# The interface between a helical minibinder and a bacterial DUF3124 domain

The target is a bacterial protein containing DUF3124, a domain of unknown function, and the sequence used here may cover only one domain of it.

Target sequence: MFVFTIFLCITSDYAFSEVSLRKEQTVYVPAYPHVFMGPRGTVFDLTITLIVRNTDLKKPITVTSVEYYDTGGKLAKKFLASPLKLNPMASTHILITEKDSSGGIGANFIVRWKAETEVNAPIIESVMIGGRSGQGISFIGVGQEIKE

The site is formed by two stretches of the target, each part strand and part loop. One runs from Lys77 to Leu84, and the other from Ile94 to Asp100. The binder has 93 residues and faces this site mainly with its third helix.

Starting binder: SEKEILAELRAAGKELQAAIEKVNASGGDEEAIKKFIADIKALRKRLLAILKKLPGDPEDIVDLSEPDFDDPNDVLQFAYNASSDLDSYFEKQ

In silico complex, binder last:
């Protein structure tokens, strides 16, 4: 008497991601004004460029706030004195120089934007770059949509 | 004296920080933004005058590259960067 065990193979079909259409977002972006390096964990200072890129081919967005929080979650800087319109395919940036000690290693940005209608969501990232005596590092902090 | 010049520089730095705090507390009020731009324009000139009294190149202490005064957000970034440059300078004193 033969017992046939049928293994049901569940295949996961990776569907194409839906286009991320939004009318507004709140986006968390990690920020690293320094990292630790070497066998003793020496501070290695970085320059940070936060970049907001309007990916929509036709419609503008308005960046309504860019906030910078320190490691303790305390607001350190508010970078927009007034809302900033980004035309289709336009971008803007915020620079945190190596001389800026207000953030600490757990720093972050909160970026808020809106549009009049649904648009392709902007790309919002930070770029950290540092160089010292033949050593260099670079990496990206990827923005993450959050709910308020 | 150098002590008096450094005291002037610290005072200008405190005014810079106060201007930043005031515009950020304004909630985007147009009159507050206009005052902020005017105050930063004056503070930039004052900072250059003070820094010229010190030895060395003023640009080595504070980057005073002119912001776009028609762009409030560029003026605010200039103000933050100048404040950070001054904090860094005084940490080294």

All structures and outcomes below are computational predictions, and none comes from an assay. Every mutation is in the binder, and each design is built from and compared with the best design so far, initially the starting sequence.

## The third helix and its surroundings

The first design combines Gly28Phe, Ile61Tyr and Asn73Tyr. Gly28 and Ile61, both in loops, graze target Ala81 and Lys99 respectively, while Asn73 rests on target Leu80 and hydrogen-bonds to the backbone of Ala81 and Ser82. The modelled interface deteriorates sharply, and no reliable binding arrangement emerges. Tyrosine probably cannot reproduce the bonds of the compact asparagine, although any of the three new rings could crowd the interface.

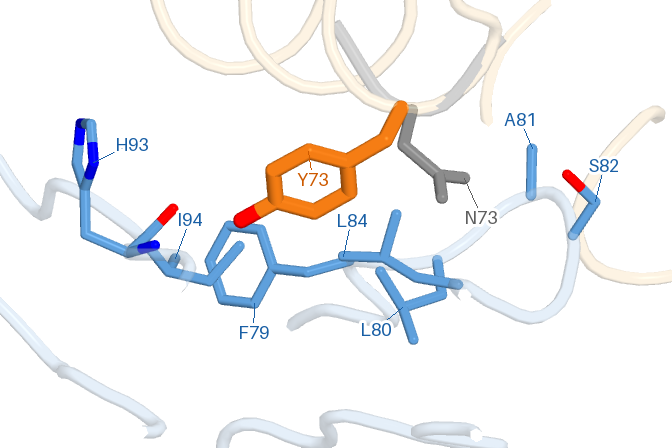
Asn73Tyr overlaid on the earlier pose near target Leu80, Ala81 and Ser82, with the old side chain gray, the new one orange and target residues blue. Dashes in these pictures mark polar contacts in a single prediction; the text goes by what most predictions agree on, which may be fewer bonds.

Next come Ile33Leu, Gln77Asn and Asp85Glu. Ile33, on the second helix, lightly touches target Ala81 and Ser82. On the third helix, Gln77 hydrogen-bonds to the backbone of target Leu95, and Asp85 forms a salt bridge with target Lys99. The result is a predicted gain, and all three mutations are carried forward.

Leu33 now packs against target Ala81, and Asn77 keeps the backbone bond while settling against target Ile94 and Leu95. Glu85 trades the salt bridge for a hydrogen bond to target Thr97, still lying against Lys99. Binder Asn81 also engages target Leu95 and Thr97, and the backbone of binder Asp60 bonds to target Lys99, though binder Asn24 and Ser88 lose their packing. The shorter amide and longer acid may seat the helix more closely, but no single mutation can be credited.

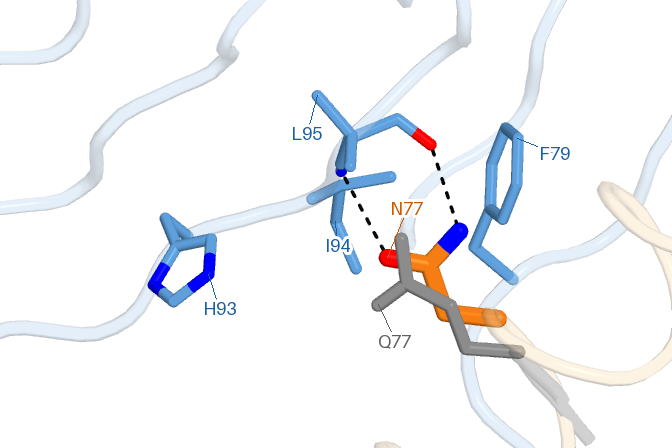
Gln77Asn beside target Phe79, Ile94 and Leu95.

Lys14Arg alters a first-helix residue that has no lasting contact with the target. The modelled interface is essentially unchanged, and the mutation is not kept. Arginine makes no steady contact either, so this exchange of positive side chains probably goes unfelt at the site.

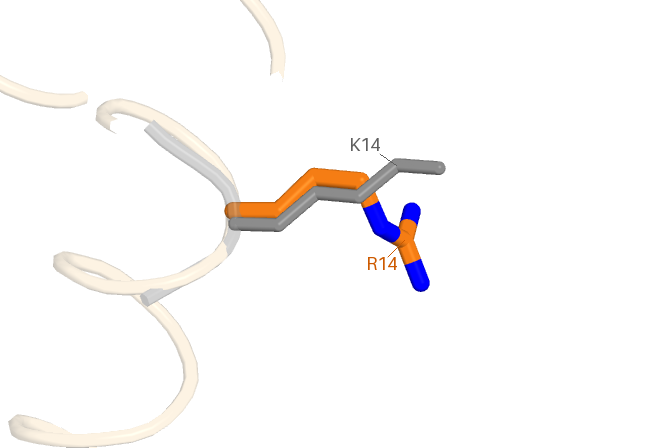
Lys14Arg, with no target residue near enough to be drawn.

Ser84Ala removes a hydroxyl group from the third helix, where the serine hydrogen-bonds to target Lys77 and Asp100 and packs against the latter. The mutation is predicted to stabilize the complex and joins the best design so far. Ala84 retains only the packing on Asp100, but binder Asn81 gains a bond to the backbone of target Thr97. The serine's bonds may have been worth little in competition with water, whereas alanine favors a helix and may position Asn81 better.

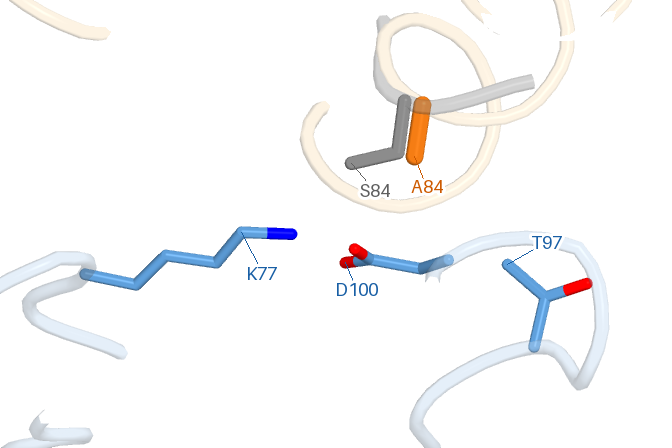
Ser84Ala among target Lys77, Thr97 and Asp100.

## Around the target's Leu80–Ser82 loop

Pro72Tyr replaces a third-helix proline that only brushes target Ala81 and Ser82. A large predicted loss follows, with no dependable placement of the binder. So light a contact does not explain the result, but the rigid proline may shape this end of the helix, or the tyrosine may lack room.

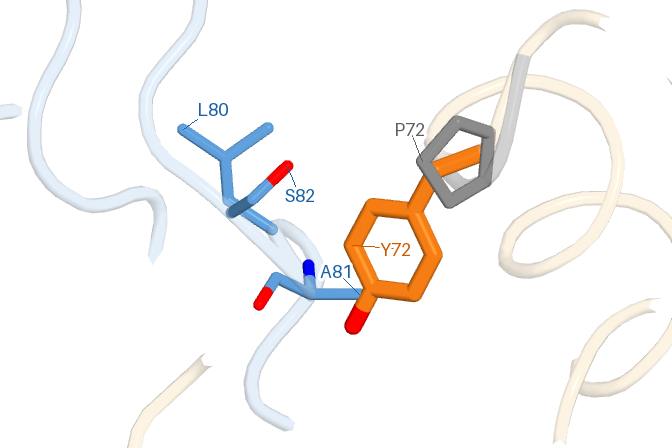
Pro72Tyr overlaid on the earlier pose, near target Leu80, Ala81 and Ser82.

Another design brings together Glu59Tyr, Asn73Ser and Leu76Lys. Glu59, in a loop, barely reaches target Lys99. Asn73 holds the backbone of target Ala81 and Ser82, and Leu76 lies against target Phe79, Leu80 and Ala81. The modelled interface deteriorates severely. The binder adopts a different pose, in which Tyr59 packs on target Lys99, Ser73 just touches target His93, and Lys76 has no steady partner. Shortening the hydrogen-bonding side chain while bringing a charge to a hydrophobic patch plausibly releases this end of the interface.

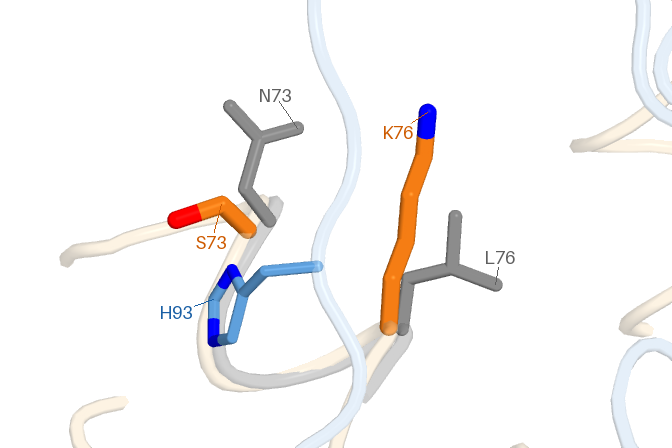
Asn73Ser and Leu76Lys near target His93, with the old binder overlaid on the new pose.

Leu33Ile, Leu76Thr and Asn81Ala are then made together. Leu33 packs on target Ala81 and Leu76 on the Phe79–Ala81 patch, while Asn81 bonds to the backbone of target Leu95 and Thr97. The combination is predicted to destabilize the complex greatly. Ile33 and Thr76 only skim the target, and Ala81 of the binder makes no lasting contact. The backbone bonds from binder Asp60 and Ile61 to target Lys99 also vanish, although Glu85 gains a salt bridge to that lysine. Both stretches of the site seem to be held more loosely.

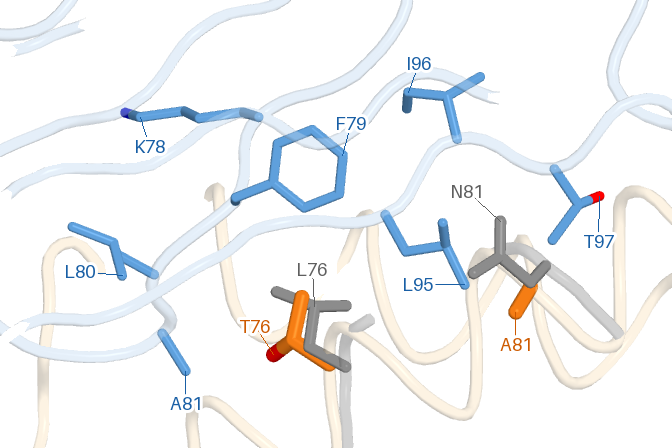
Leu76Thr and Asn81Ala facing target Phe79, Leu80, Ala81, Leu95 and Thr97.

## Along the target's Lys77–Phe79 and Ile94–Lys99 segments

The next design carries Gly28Ser, Glu59Met and Glu85Asp. Gly28 and Glu59 make marginal contact with target Ala81 and Lys99 respectively, and Glu85 bonds to target Thr97 while packing on it and on Lys99. The outcome is a predicted loss. Ser28 bonds to the backbone of target Ala81 and packs on Ser82, but Met59 finds no partner, and Asp85 keeps only the Lys99 packing. Binder Asn81 loses its bond to target Thr97, and Ile61 its bond to Lys99. Aspartate may be too short to support these contacts.

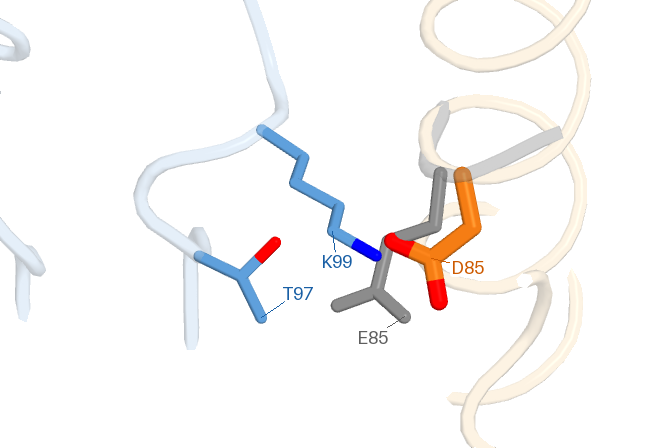
Glu85Asp beside target Thr97 and Lys99.

Glu59Asp and Tyr80Val are next combined with the same Glu85Asp. Glu59 grazes target Lys99 and Glu85 spans Thr97 and Lys99, while Tyr80 lies across target Lys77, Lys78 and Phe79 and bonds to the Lys78 backbone. Here the predicted loss is large. Asp59 remains marginal, Asp85 again misses Thr97, and Val80 touches Lys77 and Phe79 but not Lys78. Binder Asn24, Asn77 and Asn81 also lose bonds to the target backbone. Valine has neither tyrosine's reach nor its hydroxyl, which may let the helix shift.

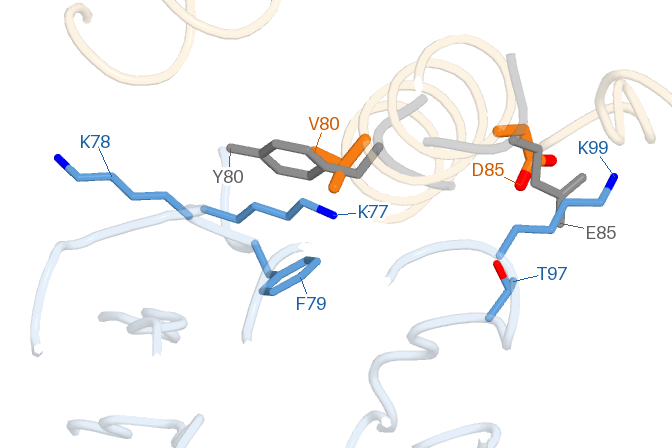
Tyr80Val and Glu85Asp with target Lys77, Lys78, Phe79, Thr97 and Lys99.

Leu33Ala, Asn77Ser and Tyr80Ile change the residues that meet target Ala81, Ile94–Leu95 and Lys77–Phe79, respectively. The modelled interface deteriorates drastically, leaving the binder's position uncertain. Each replacement is smaller than the original, so the design probably gives up packing and backbone bonds in several places at once.

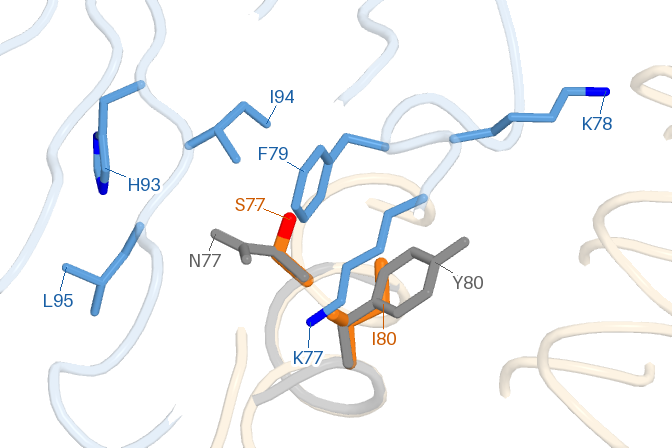
Asn77Ser and Tyr80Ile overlaid on the earlier pose, near target Lys77, Lys78, Phe79, Ile94 and Leu95.

Glu30Ala, Asn77Gln and Asn81His follow. Glu30, on the second helix, has no steady target contact, while both asparagines bond to the backbone of target Leu95, and Asn81 also to that of Thr97. This design is predicted to destabilize the complex. Ala30 remains out of contact, Gln77 only brushes target His93–Leu95, and His81 engages Leu95 but not Thr97. The bonds from binder Asp60, Ile61 and Glu85 to the target are lost too. The longer side chains may hold the helix away from this segment.

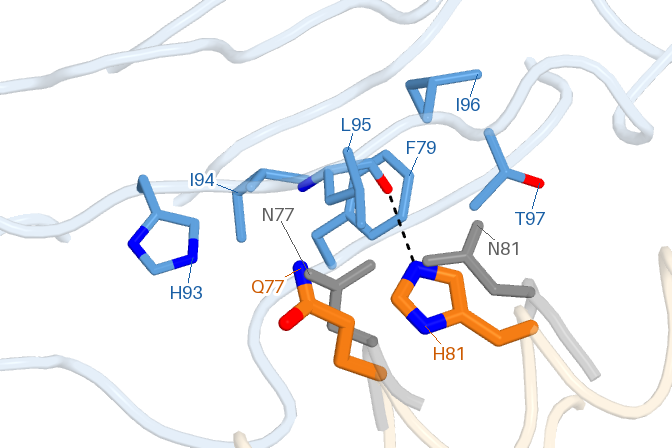
Asn77Gln and Asn81His along target Ile94, Leu95, Ile96 and Thr97.

## Contacts with the target's backbone

Asn24Tyr replaces a first-helix residue that hydrogen-bonds to the backbone of target Lys78. The modelled interface deteriorates. Tyr24 packs against Lys78 without forming that bond, which suggests that a well-placed amide is worth more here than added contact surface.

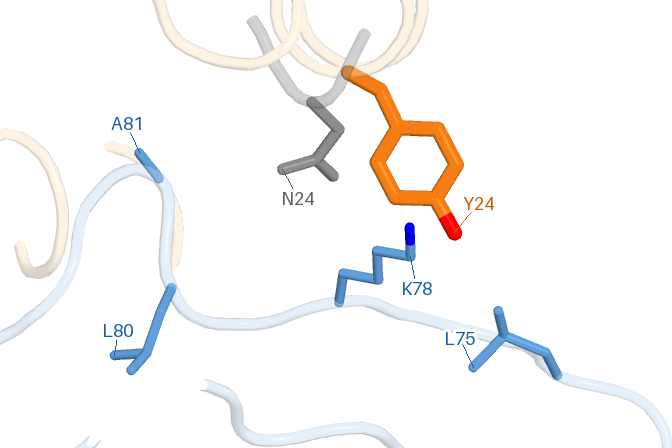
Asn24Tyr near target Lys78, Leu80 and Ala81.

Asn24Gln, Leu76Phe and Ala84Ser affect the bond to target Lys78, the packing on target Phe79–Ala81 and the contact with target Asp100, respectively. Together they bring a large predicted loss, and no trustworthy pose is found. Serine at 84 was already the less favored choice, but it allowed a defined complex earlier, so the longer amide or the bulkier ring probably contributes.

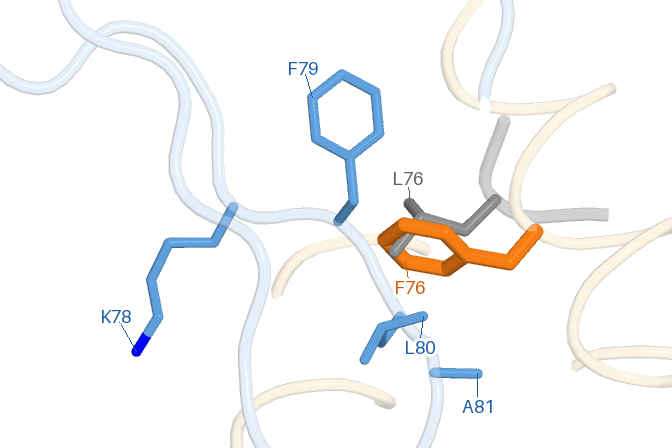
Leu76Phe beside target Lys78, Phe79, Leu80 and Ala81.

Ala84Ser appears again with Gly28Lys and Tyr80Phe. Ala84 rests on target Asp100, Gly28 lies just within reach of target Ala81, and Tyr80 covers target Lys77–Phe79 and bonds to the Lys78 backbone. The set is predicted to destabilize the complex severely, with no well-defined docking. Phenylalanine keeps the ring but lacks the hydroxyl that probably makes this bond. Lysine could also disturb the glycine's loop, so the hydroxyl's share remains uncertain.

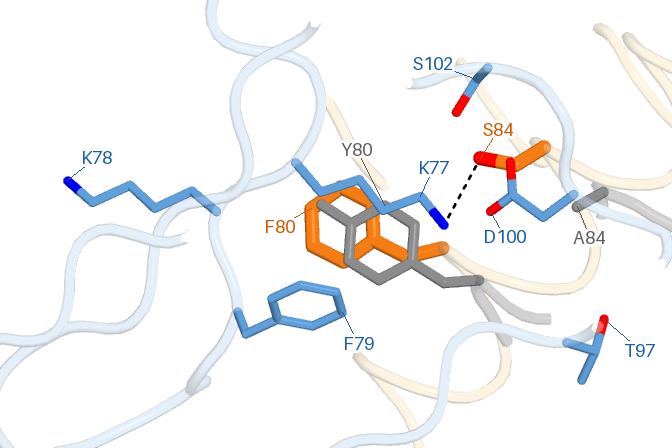
Tyr80Phe and Ala84Ser with target Lys77, Lys78, Phe79 and Asp100.

A further design joins Asn24Tyr to Asp60Leu and Asn81Asp. Asn24 bonds to the backbone of target Lys78, Asp60 uses its own backbone to bond to target Lys99, and Asn81 holds the backbone of target Leu95 and Thr97. The modelled interface deteriorates markedly, and the binder cannot be placed with confidence. Asn24Tyr alone costs less, implicating the other mutations. Aspartate resembles asparagine in shape, but its side chain cannot donate a hydrogen bond to a backbone carbonyl.

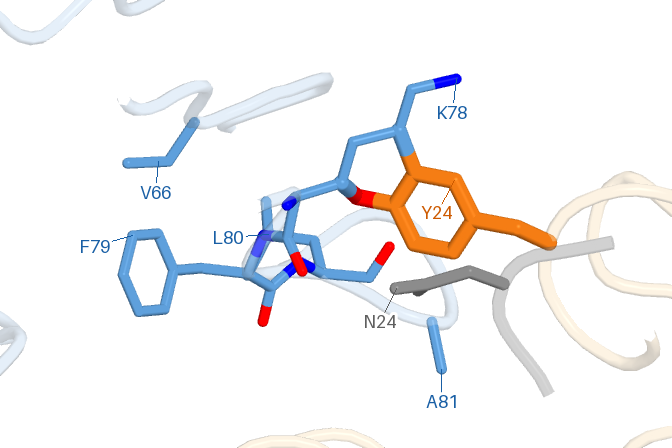
Asn24Tyr near target Lys78, Phe79, Leu80 and Ala81.

Asn81Gly removes the side chain that packs on target Thr97 and bonds to the backbone of Leu95 and Thr97. The predicted loss is large. Gly81 makes no lasting contact, binder Asp60 and Ile61 release target Lys99, and Asn77 no longer packs on target Ile94. The same neighboring contacts disappear in the design with alanine at 81, suggesting that the asparagine organizes this whole region. Glycine may additionally weaken the helix.

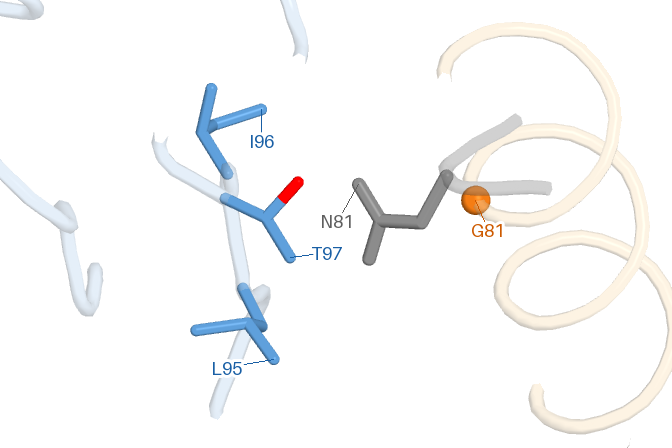
Asn81Gly opposite target Leu95, Ile96 and Thr97.

## What the target asks of a binder

The best design overall carries Ile33Leu, Gln77Asn, Ser84Ala and Asp85Glu. It represents a predicted gain over the starting binder, and its interface is modelled with confidence.

Final binder: SEKEILAELRAAGKELQAAIEKVNASGGDEEALKKFIADIKALRKRLLAILKKLPGDPEDIVDLSEPDFDDPNDVLNFAYNASAELDSYFEKQ

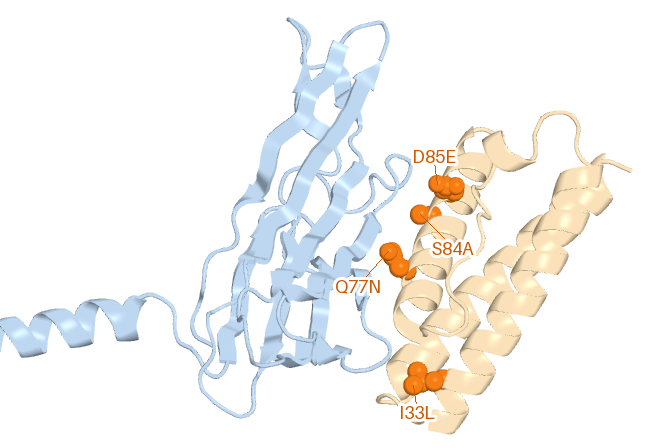
The final complex, with the target pale blue, the binder pale orange and the side chains that differ from the start as orange spheres.

The predictions favor a binder that meets the target's exposed backbone with compact amides. Single mutations support Asn81, opposite target Leu95 and Thr97, and Asn24, opposite target Lys78. Combined mutations point the same way for Asn73, at target Ala81 and Ser82, and for Asn77, at target Leu95.

With the same caution about combined mutations, the predictions favor leucines at binder positions 33 and 76 against the target's Phe79–Ala81 patch, and tyrosine at 80 to provide both packing and a backbone bond. They also favor glutamate at 85, long enough to reach target Thr97, and an intact loop at 60–61 beside target Lys99. Alanine is preferred to serine at 84, and proline to tyrosine at 72.

The changes to avoid, by these predictions, are bulky rings in place of the asparagines or the proline, a charged or small polar residue at 76, and loss of the amide at 81. An extra hydrogen bond or salt bridge does not ensure a predicted gain, since the favored designs are those that hold both stretches of the site at once.